# Tuning a Minibinder Against a HicB-like Antitoxin

A phenylalanine on a β-strand, with an isoleucine two places to either side, marked the binding site on the target, a HicB-like antitoxin domain-containing protein from Chloroflexota.

Target sequence: MPNKKPSIEFKIDIIVKPDEGGFHAYCPALKGLHVGGDTKEEALQNARDAATAYLESLIKHGDPIPLRVVRRESKSVSSNISRYTEELKVACII

Starting minibinder, 91 residues: GNEFVFSPSKKGKKGLYYIIPRFKGKNMKALKAEPNVFAVESEDFVIYFELDGKKITIRILSKKEAEEKMKNYEEISLEEAQRIRDEFLNQ

The predicted pose of the binder on its target:
Amino acid sequence: MPNKKPSIEFKIDIIVKPDEGGFHAYCPALKGLHVGGDTKEEALQNARDAATAYLESLIKHGDPIPLRVVRRESKSVSSNISRYTEELKVACII
Amino acid sequence: GNEFVFSPSKKGKKGLYYIIPRFKGKNMKALKAEPNVFAVESEDFVIYFELDGKKITIRILSKKEAEEKMKNYEEISLEEAQRIRDEFLNQ
Repeated sequence: MPNKKPSIEFKIDIIVKPDEGGFHAYCPALKGLHVGGDTKEEALQNARDAATAYLESLIKHGDPIPLRVVRRESKSVSSNISRYTEELKVACII
Repeated sequence: GNEFVFSPSKKGKKGLYYIIPRFKGKNMKALKAEPNVFAVESEDFVIYFELDGKKITIRILSKKEAEEKMKNYEEISLEEAQRIRDEFLNQ
């Protein structure tokens, strides 16, 4: 296998919030992507992994890459919500 | 180096984007076909943009797929592609 595969870098927001004994994470840009974790760090990493796989699948199948332009929430009903801006390096398997 | 980012420029309106693709490559060039279709070509793949009113469709294509989708294209500079991006995103 070659050491370098074609890839695209995606900058993506991940939201992590408390969820009954643990944490729930999701990507506002990626419909249906919801993961959990026992800690914030675990939920965040699981969301990164899930988002990477989701984007790789879109690219593999020639599906549209979502681009969501929405007003970011400046406050929420819950005070424990964390927002992370993550850079994902996604393989282009096409 | 050679880079194309699909987000508004700093000069214009700030966008609230939850996902921003960022492309790096050597010898990148851009292509324009239909009035509402342009692409940015890198060594290994093509980023295909379809701009339809207020909607944007972005796809990552092989060069073969891009050639099948784009007929009668003209090569444009990356700077011109950036102006097209900015014009659309700053509406």

Binder strand 2 paired with the target's E9 and K11 through backbone hydrogen bonds, bringing binder I19 and P21 against that phenylalanine, F10. Binder strand 6 ran beside the target's P64 and I65.

All structures and binding outcomes here were computed, not measured. Each mutant was made from, and compared with, the best design so far, called the reference. Changes always refer to binder residues.

## 1. R22K and L61E

R22 on strand 2 shared a backbone hydrogen bond with target E9, and L61 on strand 6 grazed target I94. The predicted effect of the pair on binding was neutral, so the starting design remained the reference. K22 and E61 kept those contacts, probably because a backbone bond and a glancing touch ask little of a side chain.

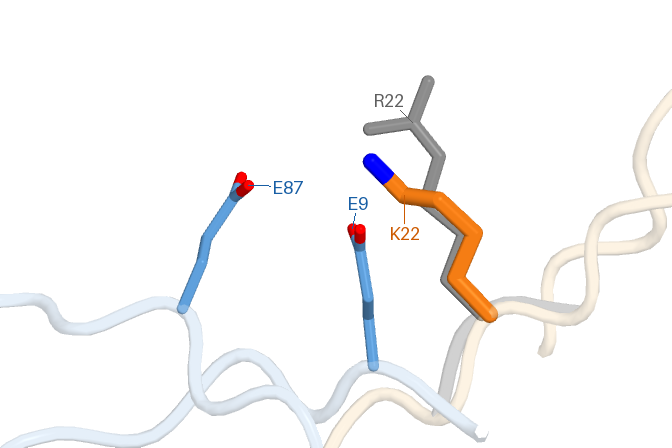
R22K near target E9 and E87, with the old side chain gray, the new one orange and target residues blue. Here and below, any dashes link polar atoms that lie close in one sampled model; the text goes by what most predictions agree on, which may be fewer bonds.

## 2. P21F, F45E and L61I

P21 rested on target F10, loop residue F45 covered target P6 and I8, and L61 brushed target I94. This mutant was flagged as probably looser than the reference in the prediction. F21 reached target I8 as well as F10, while I61 had no lasting contact. E45 formed a salt bridge with target K5 but left I8, suggesting that charge was a poor trade for nonpolar cover.

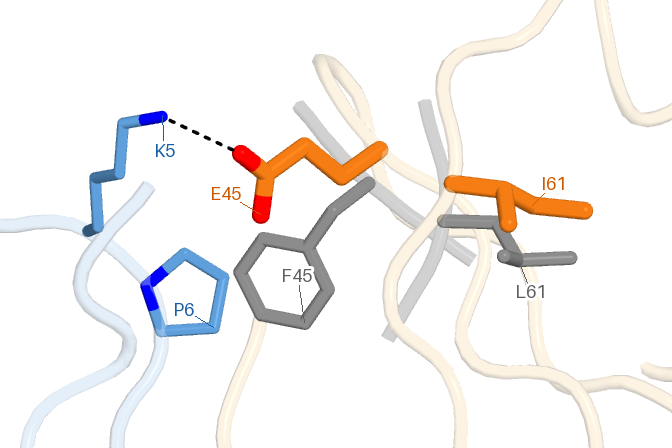
F45E and L61I near target K5 and P6, with the old binder laid onto the new pose.

## 3. F6M, P21T and F23N

F6 on strand 1 skimmed target L67, while P21 and F23 lay against target F10 and I8, respectively. With these changes, predicted binding weakened. The mutant could not be placed reliably on the target. Two polar side chains facing a hydrophobic strand were a plausible cause.

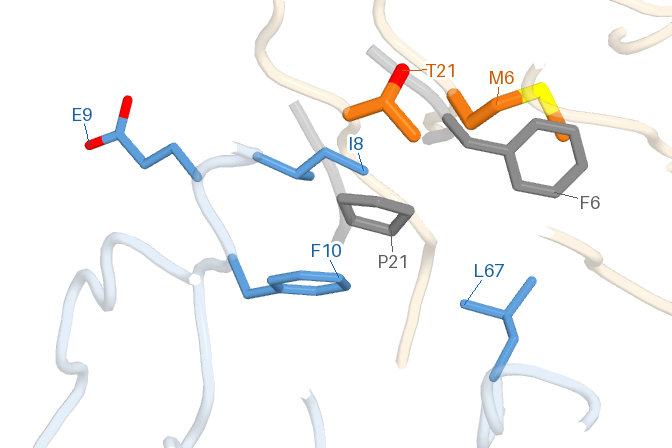
P21T and F6M laid onto the reference pose, near target I8, E9, F10 and L67.

## 4. F23K, I56V and I58V

F23 contacted target I8. On strand 6, I56 grazed target L67, and I58 met target I65 through both packing and a backbone bond. For this trio, the computed binding verdict was strongly unfavorable. No trustworthy pose emerged. Replacing a ring with a charge while trimming I58 may have loosened both contact strands.

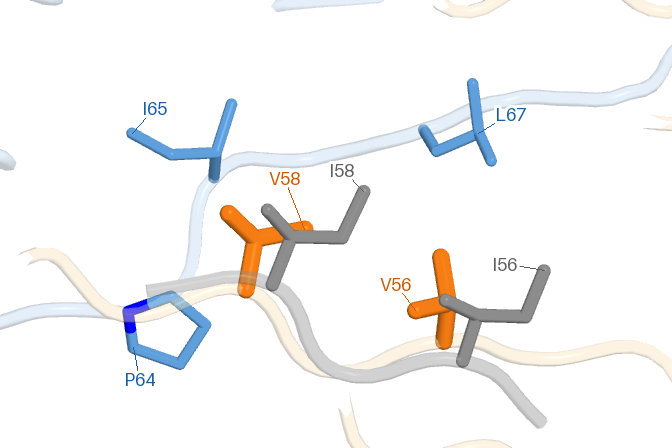
I58V and I56V laid onto the reference pose, near target P64, I65 and L67.

## 5. Y17F and R59I

Loop residue Y17 leaned on target V69, while R59 on strand 6 lay against target P64 and hydrogen-bonded to the backbone of target G62. The predicted effect on binding was negative, and the bound arrangement was uncertain. Isoleucine's side chain cannot donate a hydrogen bond, which may have mattered, although Y17F was not tested separately.

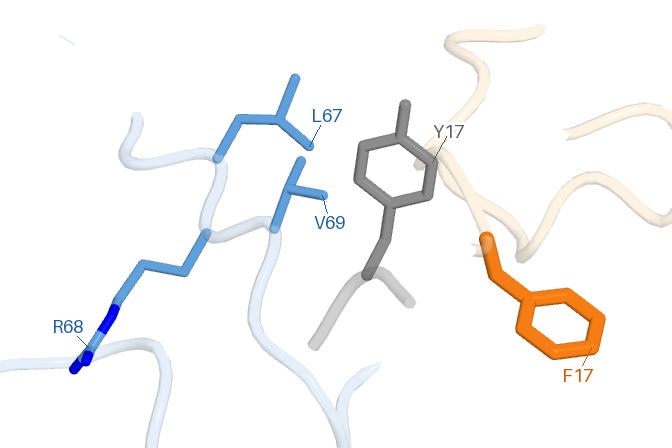
Y17F laid onto the reference pose, near target L67, R68 and V69.

## 6. I56V, I58V and R59T

These strand 6 residues had faced the target's L67, I65, and G62 with P64, respectively. The prediction flagged this mutant as probably far looser than the reference. It had no dependable pose from which to read contacts. The two valines had also appeared in mutant 4, casting suspicion on that pair without separating them or clearing R59T.

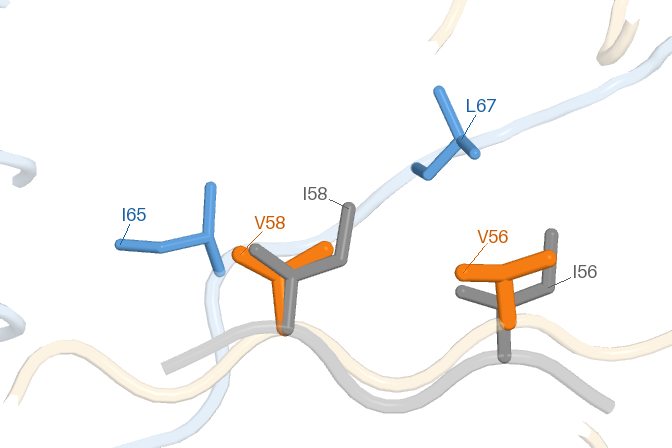
I58V and I56V laid onto the reference pose, near target I65 and L67.

## 7. I20E and F45Y

I20 on strand 2 made a backbone bond with target K11, and F45 covered target P6 and I8. With these changes, predicted binding improved, and the mutant became the reference.

E20 kept the backbone bond and also settled against target K11, while Y45 contacted target I8 and C92. Glutamate plausibly suited the positive lysine, though no salt bridge was seen, and tyrosine preserved an aromatic surface over I8. Either change could have supplied the gain.

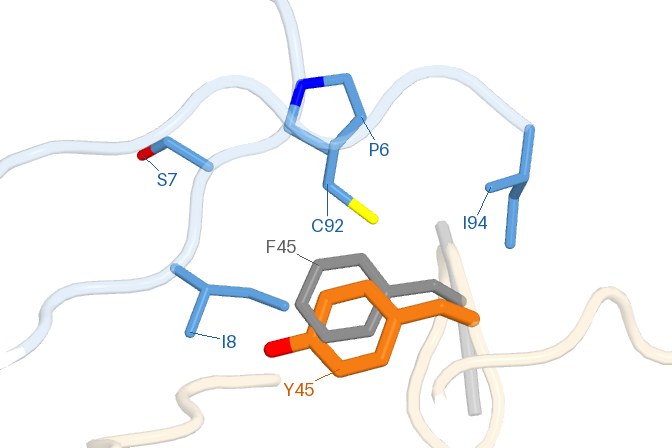
F45Y near target P6, S7, I8, C92 and I94.

## 8. G15A, F23Y and I60L

Loop residue G15 brushed target V70, F23 touched target I8, and I60 on strand 6 nestled among target I8, I59 and I65. Here the computed binding verdict was strongly unfavorable. The binder shifted: A15 made only glancing contacts, Y23 had no steady partner, and L60 moved to target P6, C92 and I94. The cluster around target I8 may have depended on precise side-chain shape.

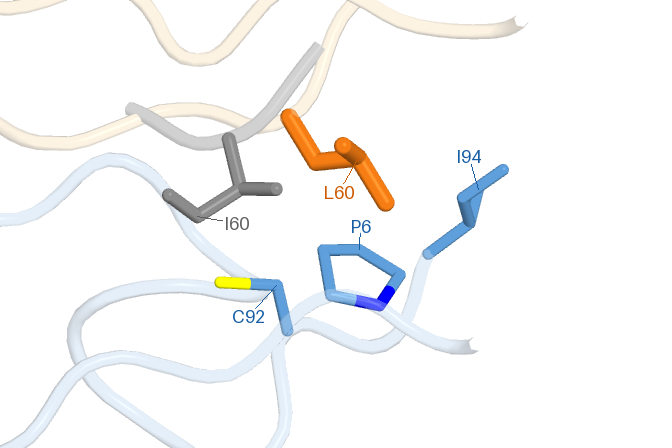
I60L near target P6, C92 and I94, with the old binder laid onto the new pose.

## 9. G15Y, I19L and R22H

G15 grazed target V70, and I19 sat among target F10, I12, A29 and P66. R22 paired with target E9, close to the like charge of target K11. The predicted effect on binding was strongly negative. Without a reliable pose the cause stayed open, though leucine's different branching may have fitted the hydrophobic pocket poorly.

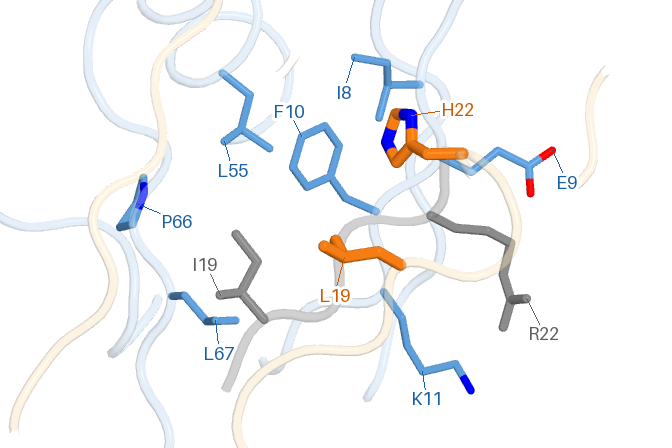
I19L and R22H laid onto the reference pose, near target I8, E9, F10, K11, L55, P66 and L67.

## 10. L16K, Y17S and I56G

Loop residue L16 leaned on target R71, Y17 lightly touched target D13, R68 and V69, and I56 rested on target L67. This mutant was flagged as probably tighter in the prediction and became the reference, carrying I20E and F45Y with it.

K16 formed a salt bridge with target D13 and a backbone bond with target V70. G56 gained a backbone bond with target L67, while S17 only skimmed the target. The new bonds apparently outweighed the loss of binder K24's salt bridge to target E9 and binder I60's contacts with target I8 and I65. Glycine may have let the backbones approach, but no single change could be credited.

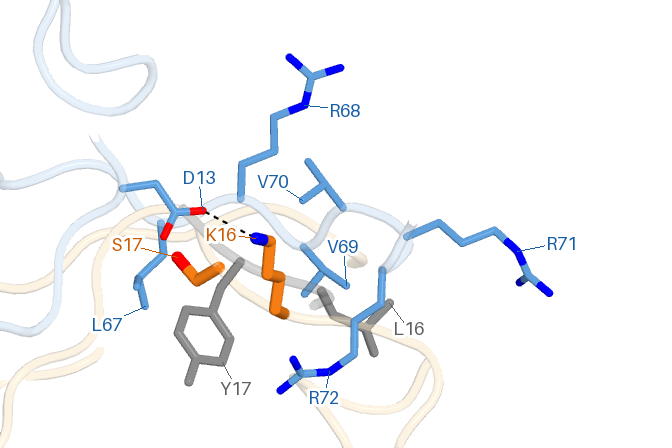
L16K and Y17S near target D13 and L67 through R72.

## 11. E20I and P21I

E20 made a backbone bond with target K11, and P21 rested on target F10. With two isoleucines, predicted binding weakened. Both contacts survived, but binder I19 lost target L55, and binder Y45 lost a hydrogen bond to the backbone of target S7. Removing the negative charge or proline's rigidity may have altered how the strand sat.

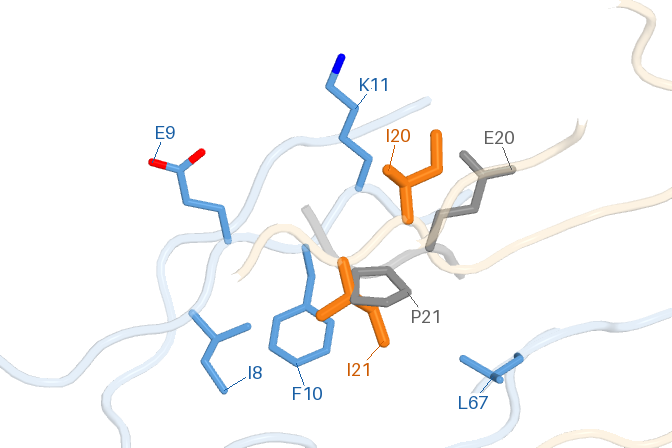
P21I and E20I near target I8, E9, F10, K11 and L67.

## 12. E20P and R22V

E20 and R22 paired with the backbone of target K11 and E9, respectively. For these changes, the computed binding verdict was strongly unfavorable. Both new residues retained a backbone bond, but binder Y18 lost its bond to target D13 and its contact with target P28. Proline can accept a backbone hydrogen bond but cannot donate one, and it probably disturbed the neighboring pairing.

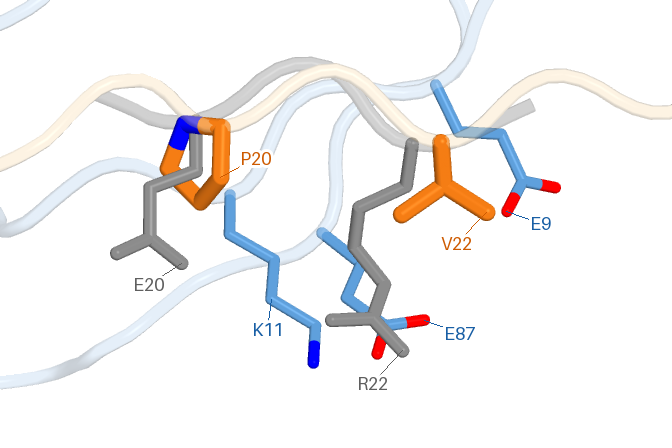
R22V and E20P near target E9, K11 and E87.

## 13. E20I, P21I and N27G

E20 and P21 faced target K11 and F10, while loop residue N27 had no steady partner. The prediction flagged the mutant as probably looser than the reference. G27 also stayed unengaged. Binder G15 and S17 gained bonds to the target, but binder Y18 lost its hold on target D13 and P28, and binder I19 left target L55. The isoleucine pair shared with mutant 11 was the likelier cause.

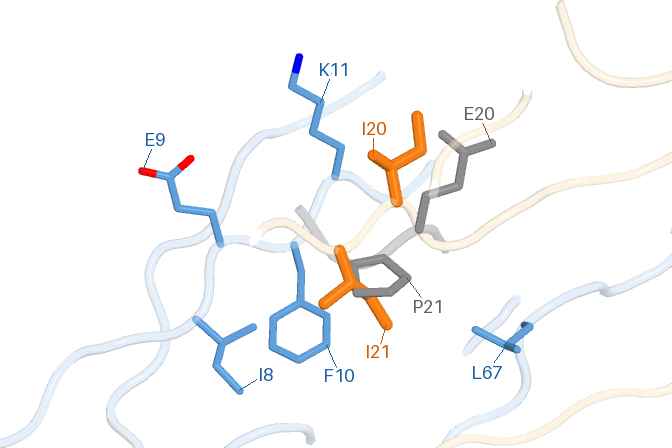
P21I and E20I beside target I8 through K11 and L67.

## 14. G12V, E20I and P21I

Loop residue G12 made no lasting target contact, whereas E20 bonded to target K11 and P21 touched target F10. With this combination, predicted binding weakened. V12 found no partner, and binder Y18 and I19 lost the same contacts as in mutant 13. Neither added loop change rescued the isoleucine pair, which consistently cost the contact with target L55.

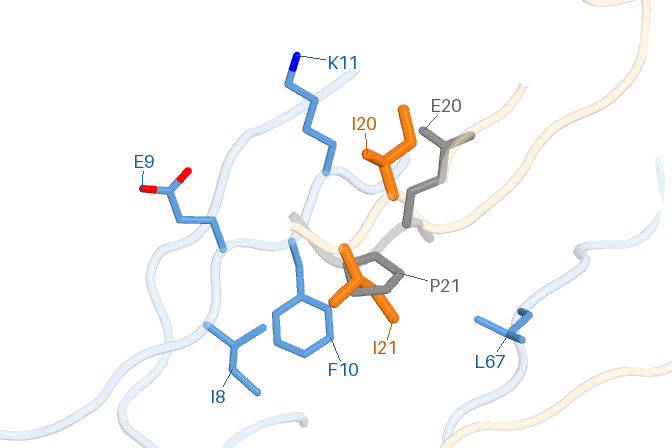
P21I and E20I with target I8, E9, F10, K11 and L67.

## 15. K16R, S17R and R59Y

K16 held target D13 and V70, S17 skimmed target L67 and R68, and R59 engaged target G62 and P64. For this set, the computed binding verdict was unfavorable. R16 and R17 made only faint contacts, and Y59 lay against target D63 and P64 without bonding to G62. The lost polar links probably mattered; keeping a positive charge at position 16 had not preserved the salt bridge.

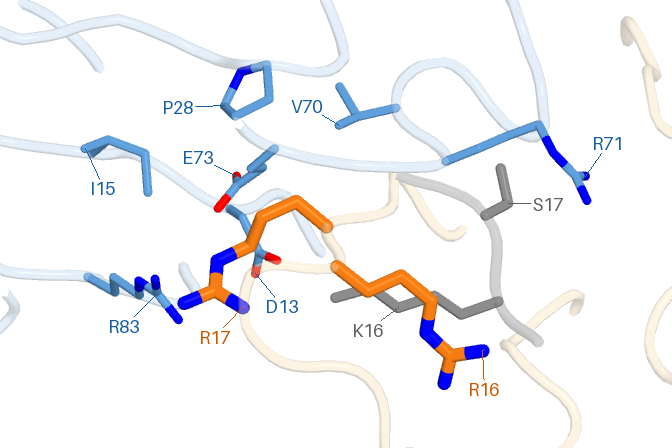
K16R and S17R near target D13, V70, R71 and E73, with the old binder laid onto the new pose.

## 16. S17Y, I19Y and Y45F

S17 grazed target L67 and R68, I19 filled the pocket of target F10, I12, A29, L55 and I65, and Y45 engaged target S7, I8 and C92. The predicted effect on binding was strongly negative.

The binder shifted, breaking its backbone bonds to target K11 and D13. Y17 bonded to target V69, F45 lacked the hydrogen bond to target S7, and Y19 kept only A29 of its pocket partners. Tyrosine was plausibly too large and polar for that pocket.

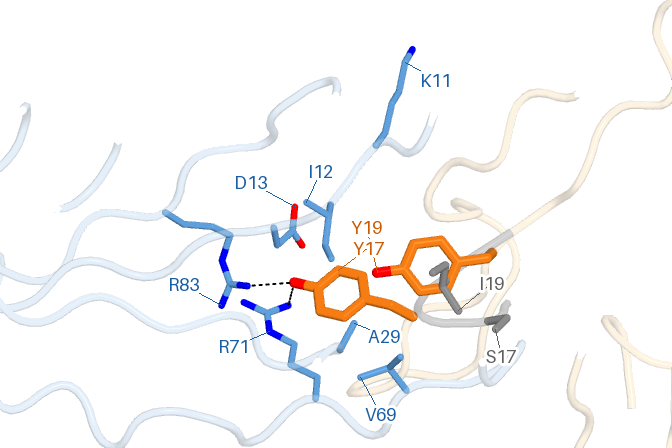
I19Y and S17Y near target K11, I12, D13, A29, V69 and R71, with the old binder laid onto the new pose.

## 17. I19F and R22I

I19 occupied the pocket beside target F10, and R22 paired with target E9. This mutant was flagged as probably looser than the reference in the prediction. F19 touched the same pocket residues, and I22 kept the backbone bond while adding contact with target E9 and K11. The contacts did not explain the decline.

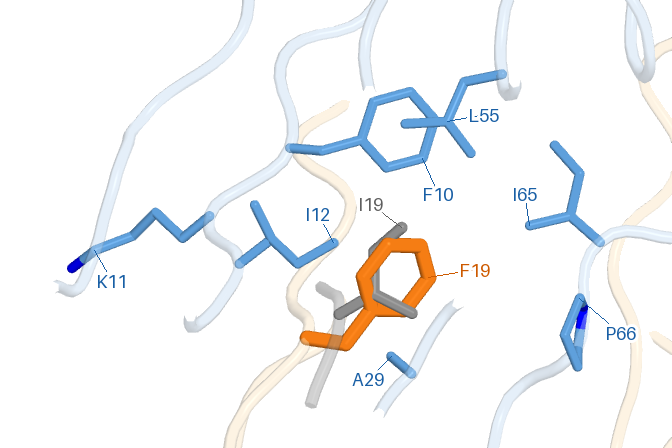
I19F near target F10, K11, I12, A29, L55, I65 and P66.

## 18. S9Q and E20P

Loop residue S9 had no steady partner, and E20 bonded to the backbone of target K11. With these changes, predicted binding weakened sharply. Q9 remained unengaged, while P20 lost the bond and merely brushed target E9 and F10. Binder Y18 and I19 lost contacts too. As in mutant 12, proline probably disrupted the strand pairing.

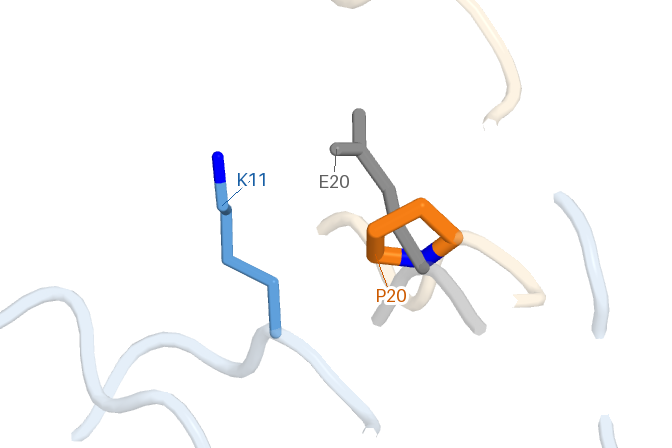
E20P near target K11.

## What the target wanted from a binder

The best design was mutant 10, carrying L16K, Y17S, I20E, F45Y and I56G. It was predicted to bind far better than the start, with a confidently modelled interface.

Final sequence: GNEFVFSPSKKGKKGKSYIEPRFKGKNMKALKAEPNVFAVESEDYVIYFELDGKKGTIRILSKKEAEEKMKNYEEISLEEAQRIRDEFLNQ

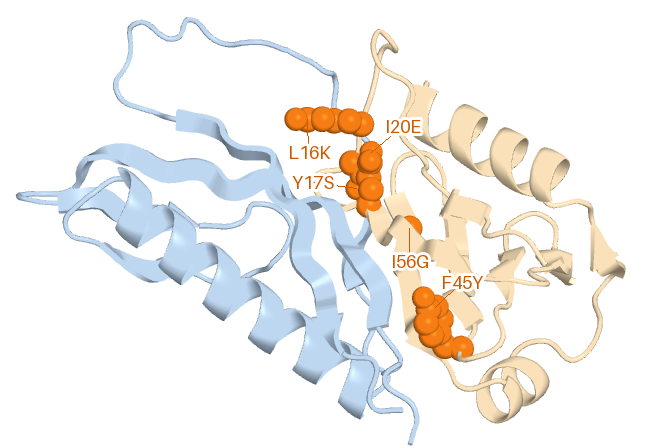
The final complex, with the target pale blue, the binder pale orange and side chains that differ from the start as orange spheres.

The predictions favored backbone pairing along two stretches of the target. Binder Y18, E20 and R22 paired with target D13, K11 and E9, while binder K54, G56 and I58 paired with target V69, L67 and I65. Nonpolar side chains completed the fit: isoleucine at binder position 19 in the target's F10 pocket, proline at 21 against F10, phenylalanine at 23 and tyrosine at 45 over target I8, and isoleucines at 58 and 60.

Around this core, the predictions favored lysine at binder position 16 for target D13, glutamate at 20 beside target K11, and arginine at 59 for the backbone of target G62. Small residues sufficed at 17 and 56, and lysine was tolerated at 22.

They disfavored mutants with proline at 20, paired isoleucines at 20 and 21, paired valines at 56 and 58, or any tested replacement of binder I19, F23, R59 or I60. Because every mutant combined changes, these preferences were inferences about individual positions.